Researcher: A lysine sits on a loop of the target, between a short helical stretch and a strand. The target is a bacterial DUF2442 domain-containing protein, possibly just one domain of it, and the binder is a nanobody, numbered sequentially along its chain.

The target sequence: MRILNVMPLENHTLAVTFEDQMTRYCSIAEYLHQEVFAALVDPVAFAKVRNGGYFVEWENGADLSADTLFIDSRETPDIKA

The starting nanobody: EVQLVESGGGVVQPGGSLRLSCAASGSTLIINVMAWYRQAPGKQRELVALIYGDGSTKSADSVKGRFTISRVNAKDTVYLQMNSLRPEDTALYYCYMVGLGGNSVSDYWGQGTLVTVSS

The predicted pose of the binder on its target:
């Protein structure tokens, strides 16, 4: 499913709008233990996320697929890790 | 071309207050994150406070309870209310913003505004 928009929020959470125009919320906190994602503990580094259409990518080259974001996502922004 | 225009720096005595402001001009991007950094002489630049587009905030432990970040989305403007200032808050304060446009991410830095806290 194509990503229309991605917006970084507090607590390492992405608000992701998919091509069905629904927005879902995906915490990436579980990925911060992996080497390529560890730099995203810094909230400003986390905020520099771009929409790649079928993935999101951070400045350091870390990425997550649209399918991963959808599977890990929830419909409400109140999700805590 | 986006330009950040900072104001509000100056010289104050310990215990005093200042309010910094910063506005983005020329931007057609959505500004999703606004922040203040500072750099004291001989130290590395550090994040002071950050505010997300939904209004949630994060602050450095050294300024919690004393500094408050806020934003006005309609003006692409961020503020830092600094209360109970201490000599160790003396630094060059930088405005920082992250803008999103299409499939791209851009970040912007202000020129810095000097805050001096001395008796």

How do they meet?

Modeller: Every structure and outcome here is computed, and none comes from an assay. That lysine, target K48, meets binder Y96, V105 and D107 in CDR3. The target's helical P43, V44 and A47 face the framework, CDR1 and CDR2, while its strand residues P8, L9 and E10 lie mainly against CDR2.

Researcher: What does Y52→Q in CDR2 do?

Modeller: The variant scores far below the starting design. The tyrosine lies against target P8, L9 and E10, whereas with glutamine no reliable pose emerges. A flexible amide may be a poor substitute for that broad ring.

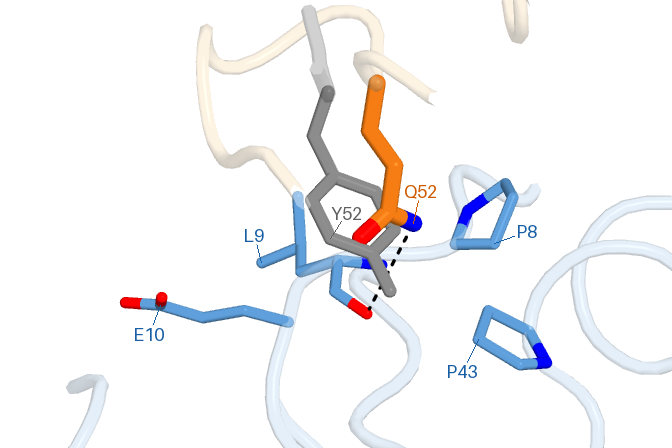
Y52→Q beside target P8, L9, E10 and P43, with the old side chain gray, the new one orange and target residues blue. These views use one predicted model apiece and draw its polar contacts as dashes; the description keeps to bonds found in a majority of the models.

Researcher: And L29→F in CDR1 together with Y52→I?

Modeller: This pair is predicted to bind worse than the start. Binder position 29 has no lasting target contact either way. Isoleucine keeps L9 and E10 but misses P8. Binder S56 gains a hydrogen bond to E10, while V33 and K58 lose target A47 and P43, respectively. Neither edit can be blamed separately.

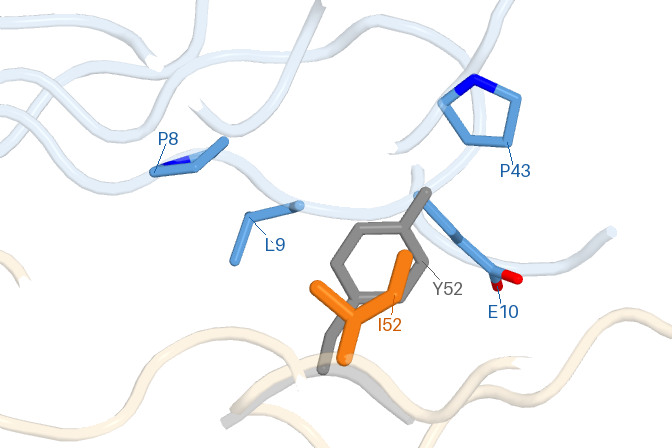
Y52→I with target P8, L9, E10 and P43.

Researcher: What about S56→G in CDR2 with L100→R in CDR3?

Modeller: That variant scores above the start and becomes the best design so far, so both edits carry forward. Leucine only grazes target V6 and V49, but the long, polar arginine hydrogen-bonds to N5. Glycine gives up most of serine's contact with E10. Elsewhere, binder N32 gains a hydrogen bond to the backbone of target A47, and V105 leaves V49. The new bonds plausibly help, though the edits share the credit.

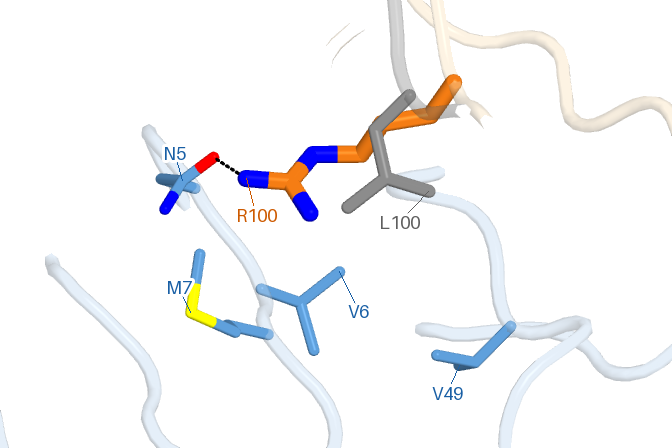
L100→R with target N5, V6, M7 and V49.

Researcher: How does Y52→V fare on that design?

Modeller: It is far inferior by the score. Valine still touches target L9 and E10 but not P8. It is hydrophobic, yet presumably cannot reproduce the flat surface of tyrosine.

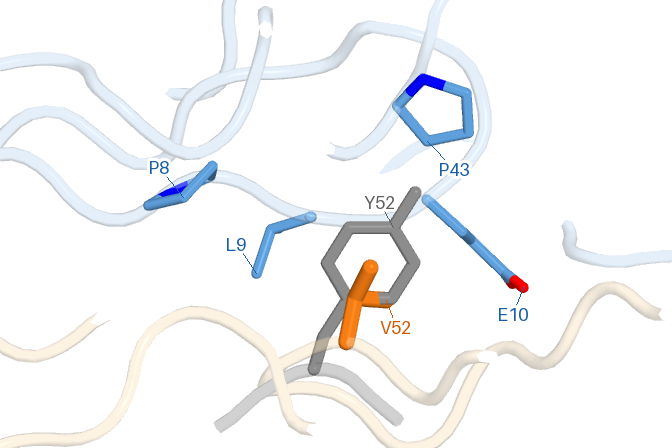
Y52→V with target P8, L9, E10 and P43.

Researcher: What happens with Y96→F and R100→P, both in CDR3?

Modeller: Predicted binding is far worse than for the best design so far. Phenylalanine still rests on target V44 but lacks the hydroxyl that bonds to K48. Proline loses the bond to N5 and may also constrain the loop. Binder V105 regains target V49, while Y52 loses P8. Either edit, or both, could be responsible.

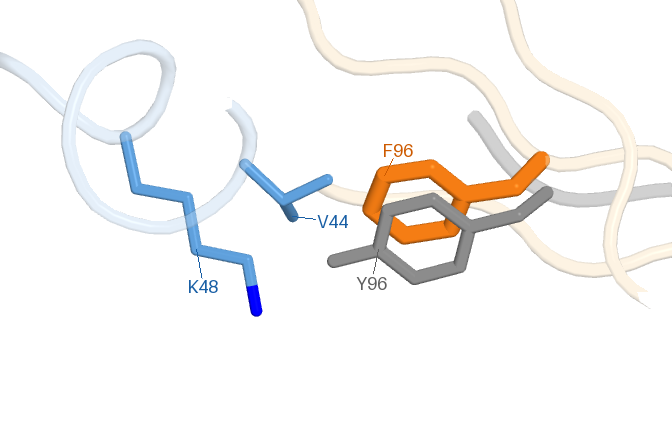
Y96→F with target V44 and K48.

Researcher: And Y96→A alone?

Modeller: It scores far below the best design so far. Alanine keeps neither the packing on target V44 nor the hydrogen bond to K48. Tyrosine seems to suit this spot because it offers a ring to the valine and a hydroxyl to the lysine.

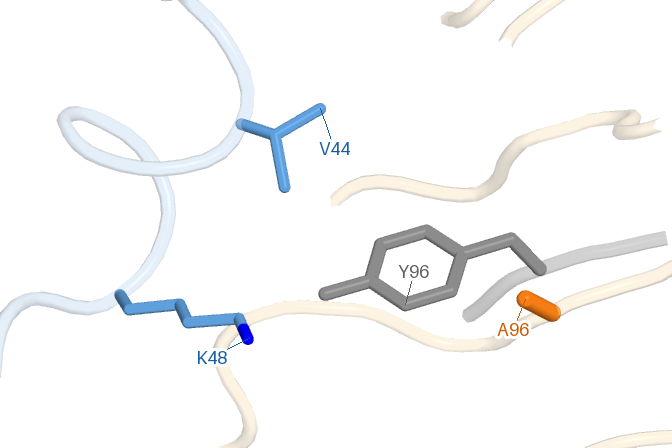
Y96→A with target V44 and K48.

Researcher: What comes of L50→Q with Y52→S in CDR2?

Modeller: The pair is predicted to bind far worse. Binder L50 ordinarily covers target P43, next to Y52 on the P8 to E10 strand, and the variant has no dependable pose. Making both side chains polar probably removes too much nonpolar surface.

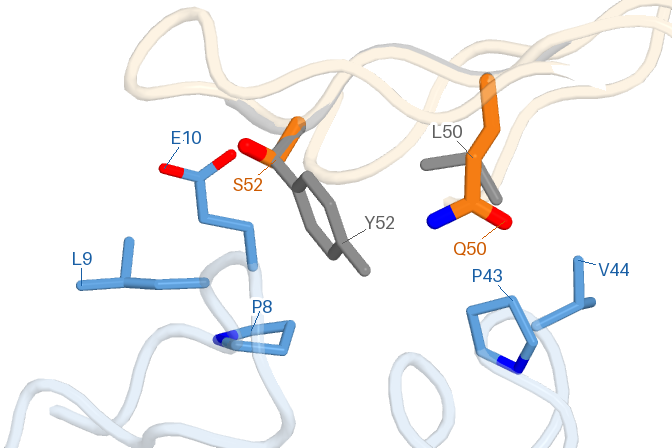
Y52→S and L50→Q laid onto the earlier design's pose, with target P8, L9, E10, P43 and V44.

Researcher: How about N32→K in CDR1 with V105→L in CDR3?

Modeller: By the score it is far inferior to the best design so far. Binder N32 packs on target P8 and bonds to the A47 backbone, and V105 rests against K48. The variant cannot be placed with confidence. Longer side chains may crowd these spots, but the effects cannot be separated.

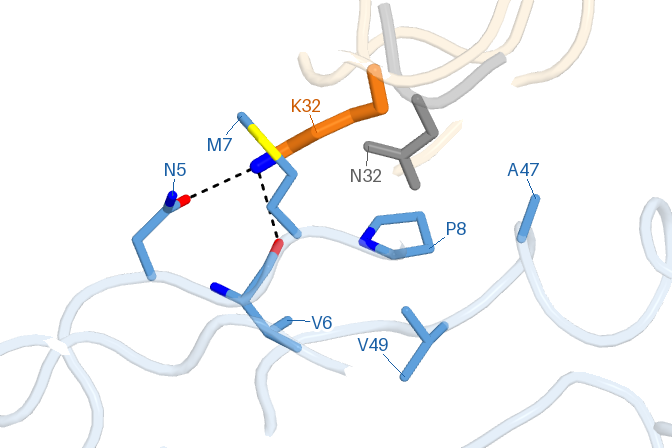
N32→K with target N5, V6, M7, P8, A47 and V49.

Researcher: And R100→W with N103→Q in CDR3?

Modeller: This variant scores far below the best design so far. Tryptophan lies against target R50 and gives up the bond to N5. Glutamine loses asparagine's faint contact with R50 and N51. Binder Y52 slips off P8, and binder D54 comes near target E10, pairing negative charges. The new aromatic contact apparently does not compensate.

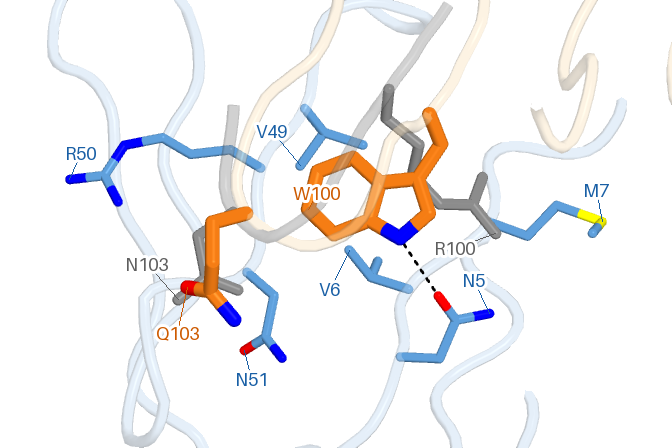
R100→W and N103→Q with target N5, V6, M7, V49, R50 and N51.

Researcher: What does Y52→G do?

Modeller: It is predicted to bind far worse. With no side chain, the position loses its hold on target P8, L9 and E10. The effect seems to spread: binder N32 loses its bond to A47, and R100 switches from target N5 to the V49 backbone.

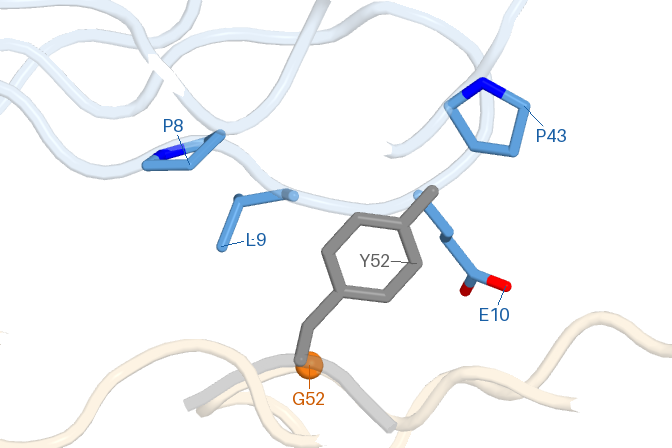
Y52→G with target P8, L9, E10 and P43.

Researcher: And Y52→S by itself?

Modeller: It scores below the best design so far. Serine just brushes target L9 and E10, and binder D54 again approaches the like charge of E10. The loss is smaller than with valine, which the contacts do not explain. It is also smaller than when L50→Q accompanies the serine, suggesting that leucine on target P43 matters.

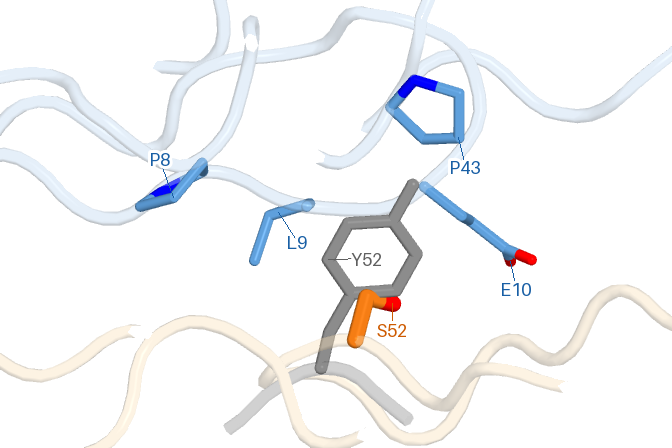
Y52→S with target P8, L9, E10 and P43.

Researcher: How do N103→R and D107→N in CDR3 fare?

Modeller: They are far inferior by the score. Binder N103 hardly meets target R50 and N51, but D107 packs on K48 and forms a salt bridge with it. No trustworthy pose remains. Neutralizing the aspartate could be costly, as could putting an arginine near target R50.

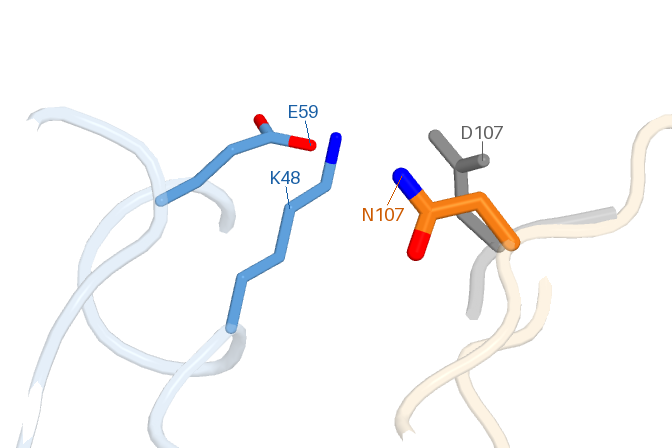
D107→N laid onto the earlier design's pose, with target K48 and E59.

Researcher: What about N103→G with D107→W?

Modeller: Predicted binding is again far worse, with no convincing pose. Glycine removes a marginal side chain, and bulky tryptophan cannot form a salt bridge to target K48. Both variants that lose the aspartate fare badly, which points to its charge, although each also changes position 103.

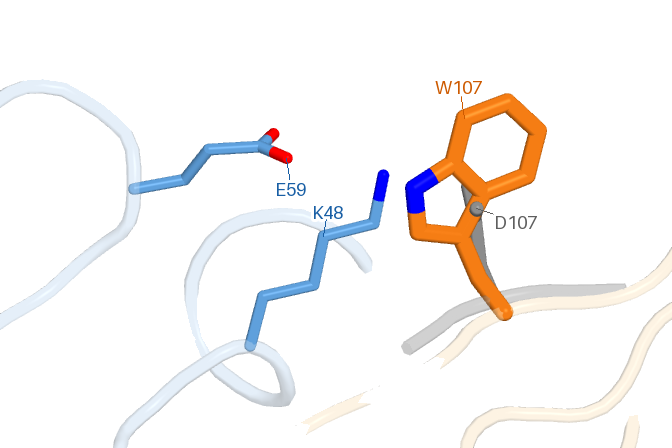
D107→W laid onto the earlier design's pose, with target K48 and E59.

Researcher: And N32→L with R100→L?

Modeller: The variant scores below the best design so far. L32 packs on target M7 and P8 but loses the bond to the A47 backbone, and L100 makes no stable contact in place of the bond to N5. Binder N103 picks up a bond to the backbone of target N51. Swapping these polar side chains for hydrophobic ones seems a poor trade overall.

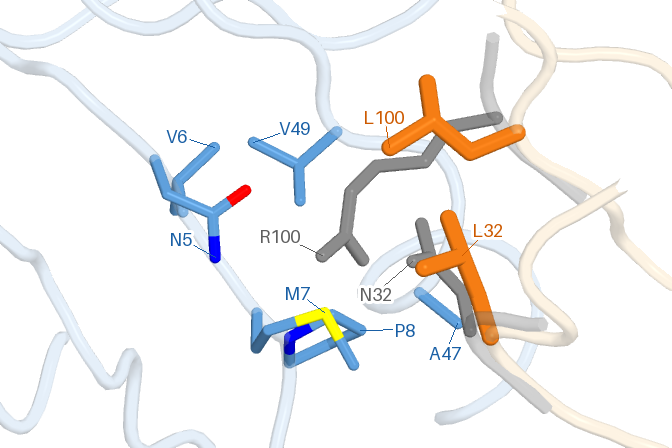
N32→L and R100→L with target N5, V6, M7, P8, A47 and V49.

Researcher: What do R100→K and V105→I give?

Modeller: A variant predicted to bind worse than the best design so far. Lysine keeps the hydrogen bond to target N5 and adds one to the V6 backbone. Isoleucine keeps K48 and also reaches V49 and R50. These added contacts leave the decline unexplained.

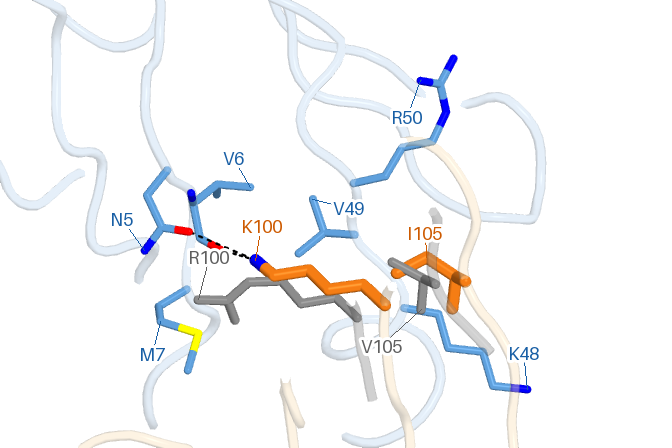
V105→I and R100→K with target N5, V6, M7, K48, V49 and R50.

Researcher: How does D54→A in CDR2 fare?

Modeller: It is superior by the score, and is kept as the best design so far. Aspartate packs on target L9, whereas alanine only skims M7 and L9, and binder Y52 loses P8. Packing therefore does not explain the gain. Removing a negative charge beside hydrophobic L9 and near acidic E10 is a plausible reason. Since the design improves without Y52 touching P8, that contact alone is unlikely to account for the tyrosine's value.

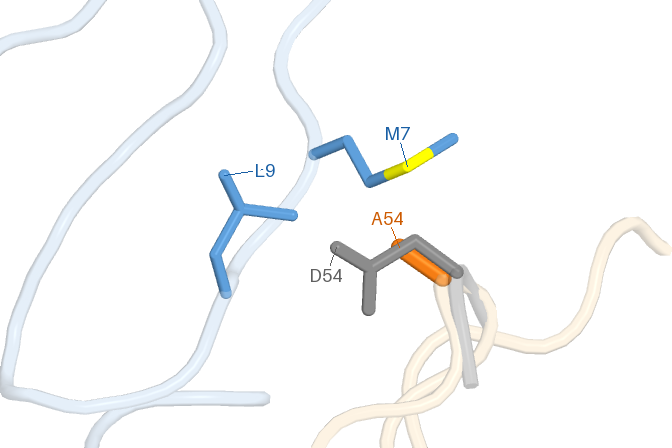
D54→A with target M7 and L9.

Researcher: And Y52→I with T57→V in CDR2, on that design?

Modeller: The pair scores below it. Isoleucine keeps target L9 and E10 and adds P8 and F46, while position 57 barely reaches E10 with either side chain. Binder R100 loses its packing on target M7. Touching more residues does not secure a better prediction, and neither edit is isolated.

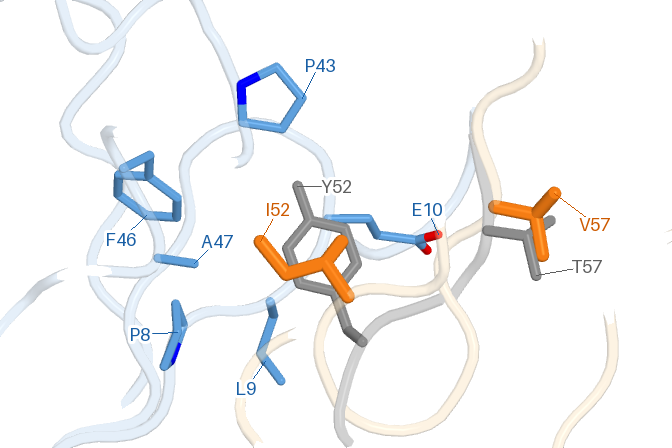
Y52→I and T57→V with target P8, L9, E10, P43, F46 and A47.

Researcher: Which design is best overall?

Modeller: The one carrying D54→A, S56→G and L100→R. It scores far above the start, and its interface is predicted with confidence.

Its sequence: EVQLVESGGGVVQPGGSLRLSCAASGSTLIINVMAWYRQAPGKQRELVALIYGAGGTKSADSVKGRFTISRVNAKDTVYLQMNSLRPEDTALYYCYMVGRGGNSVSDYWGQGTLVTVSS

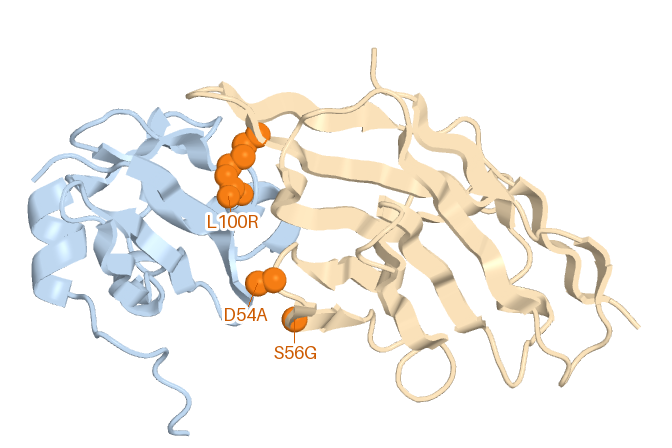
The final complex, with the target pale blue, the binder pale orange and side chains that differ from the start as orange spheres.

Researcher: What does this target want from a binder?

Modeller: The predictions favor surrounding target K48 with a tyrosine at binder position 96, which also covers V44, an aspartate at 107 for the salt bridge, and valines at 98 and 105. They favor tyrosine at 52 against target L9 and E10, with a small, uncharged residue at 54. Binder V33, L47 and L50 supply nonpolar cover for target A47, V44 and P43, respectively. Asparagine at 32 bonds to the target's A47 backbone, and arginine at 100, gained along with glycine at 56, reaches N5 and M7. The evidence is firmest at 52, 54 and 96, where edits stand alone.

The predictions argue against replacing either of those tyrosines, making position 50 polar, removing the charge opposite K48, or keeping an acid at 54 near E10. They also caution against choosing a side chain simply because it touches more of the target.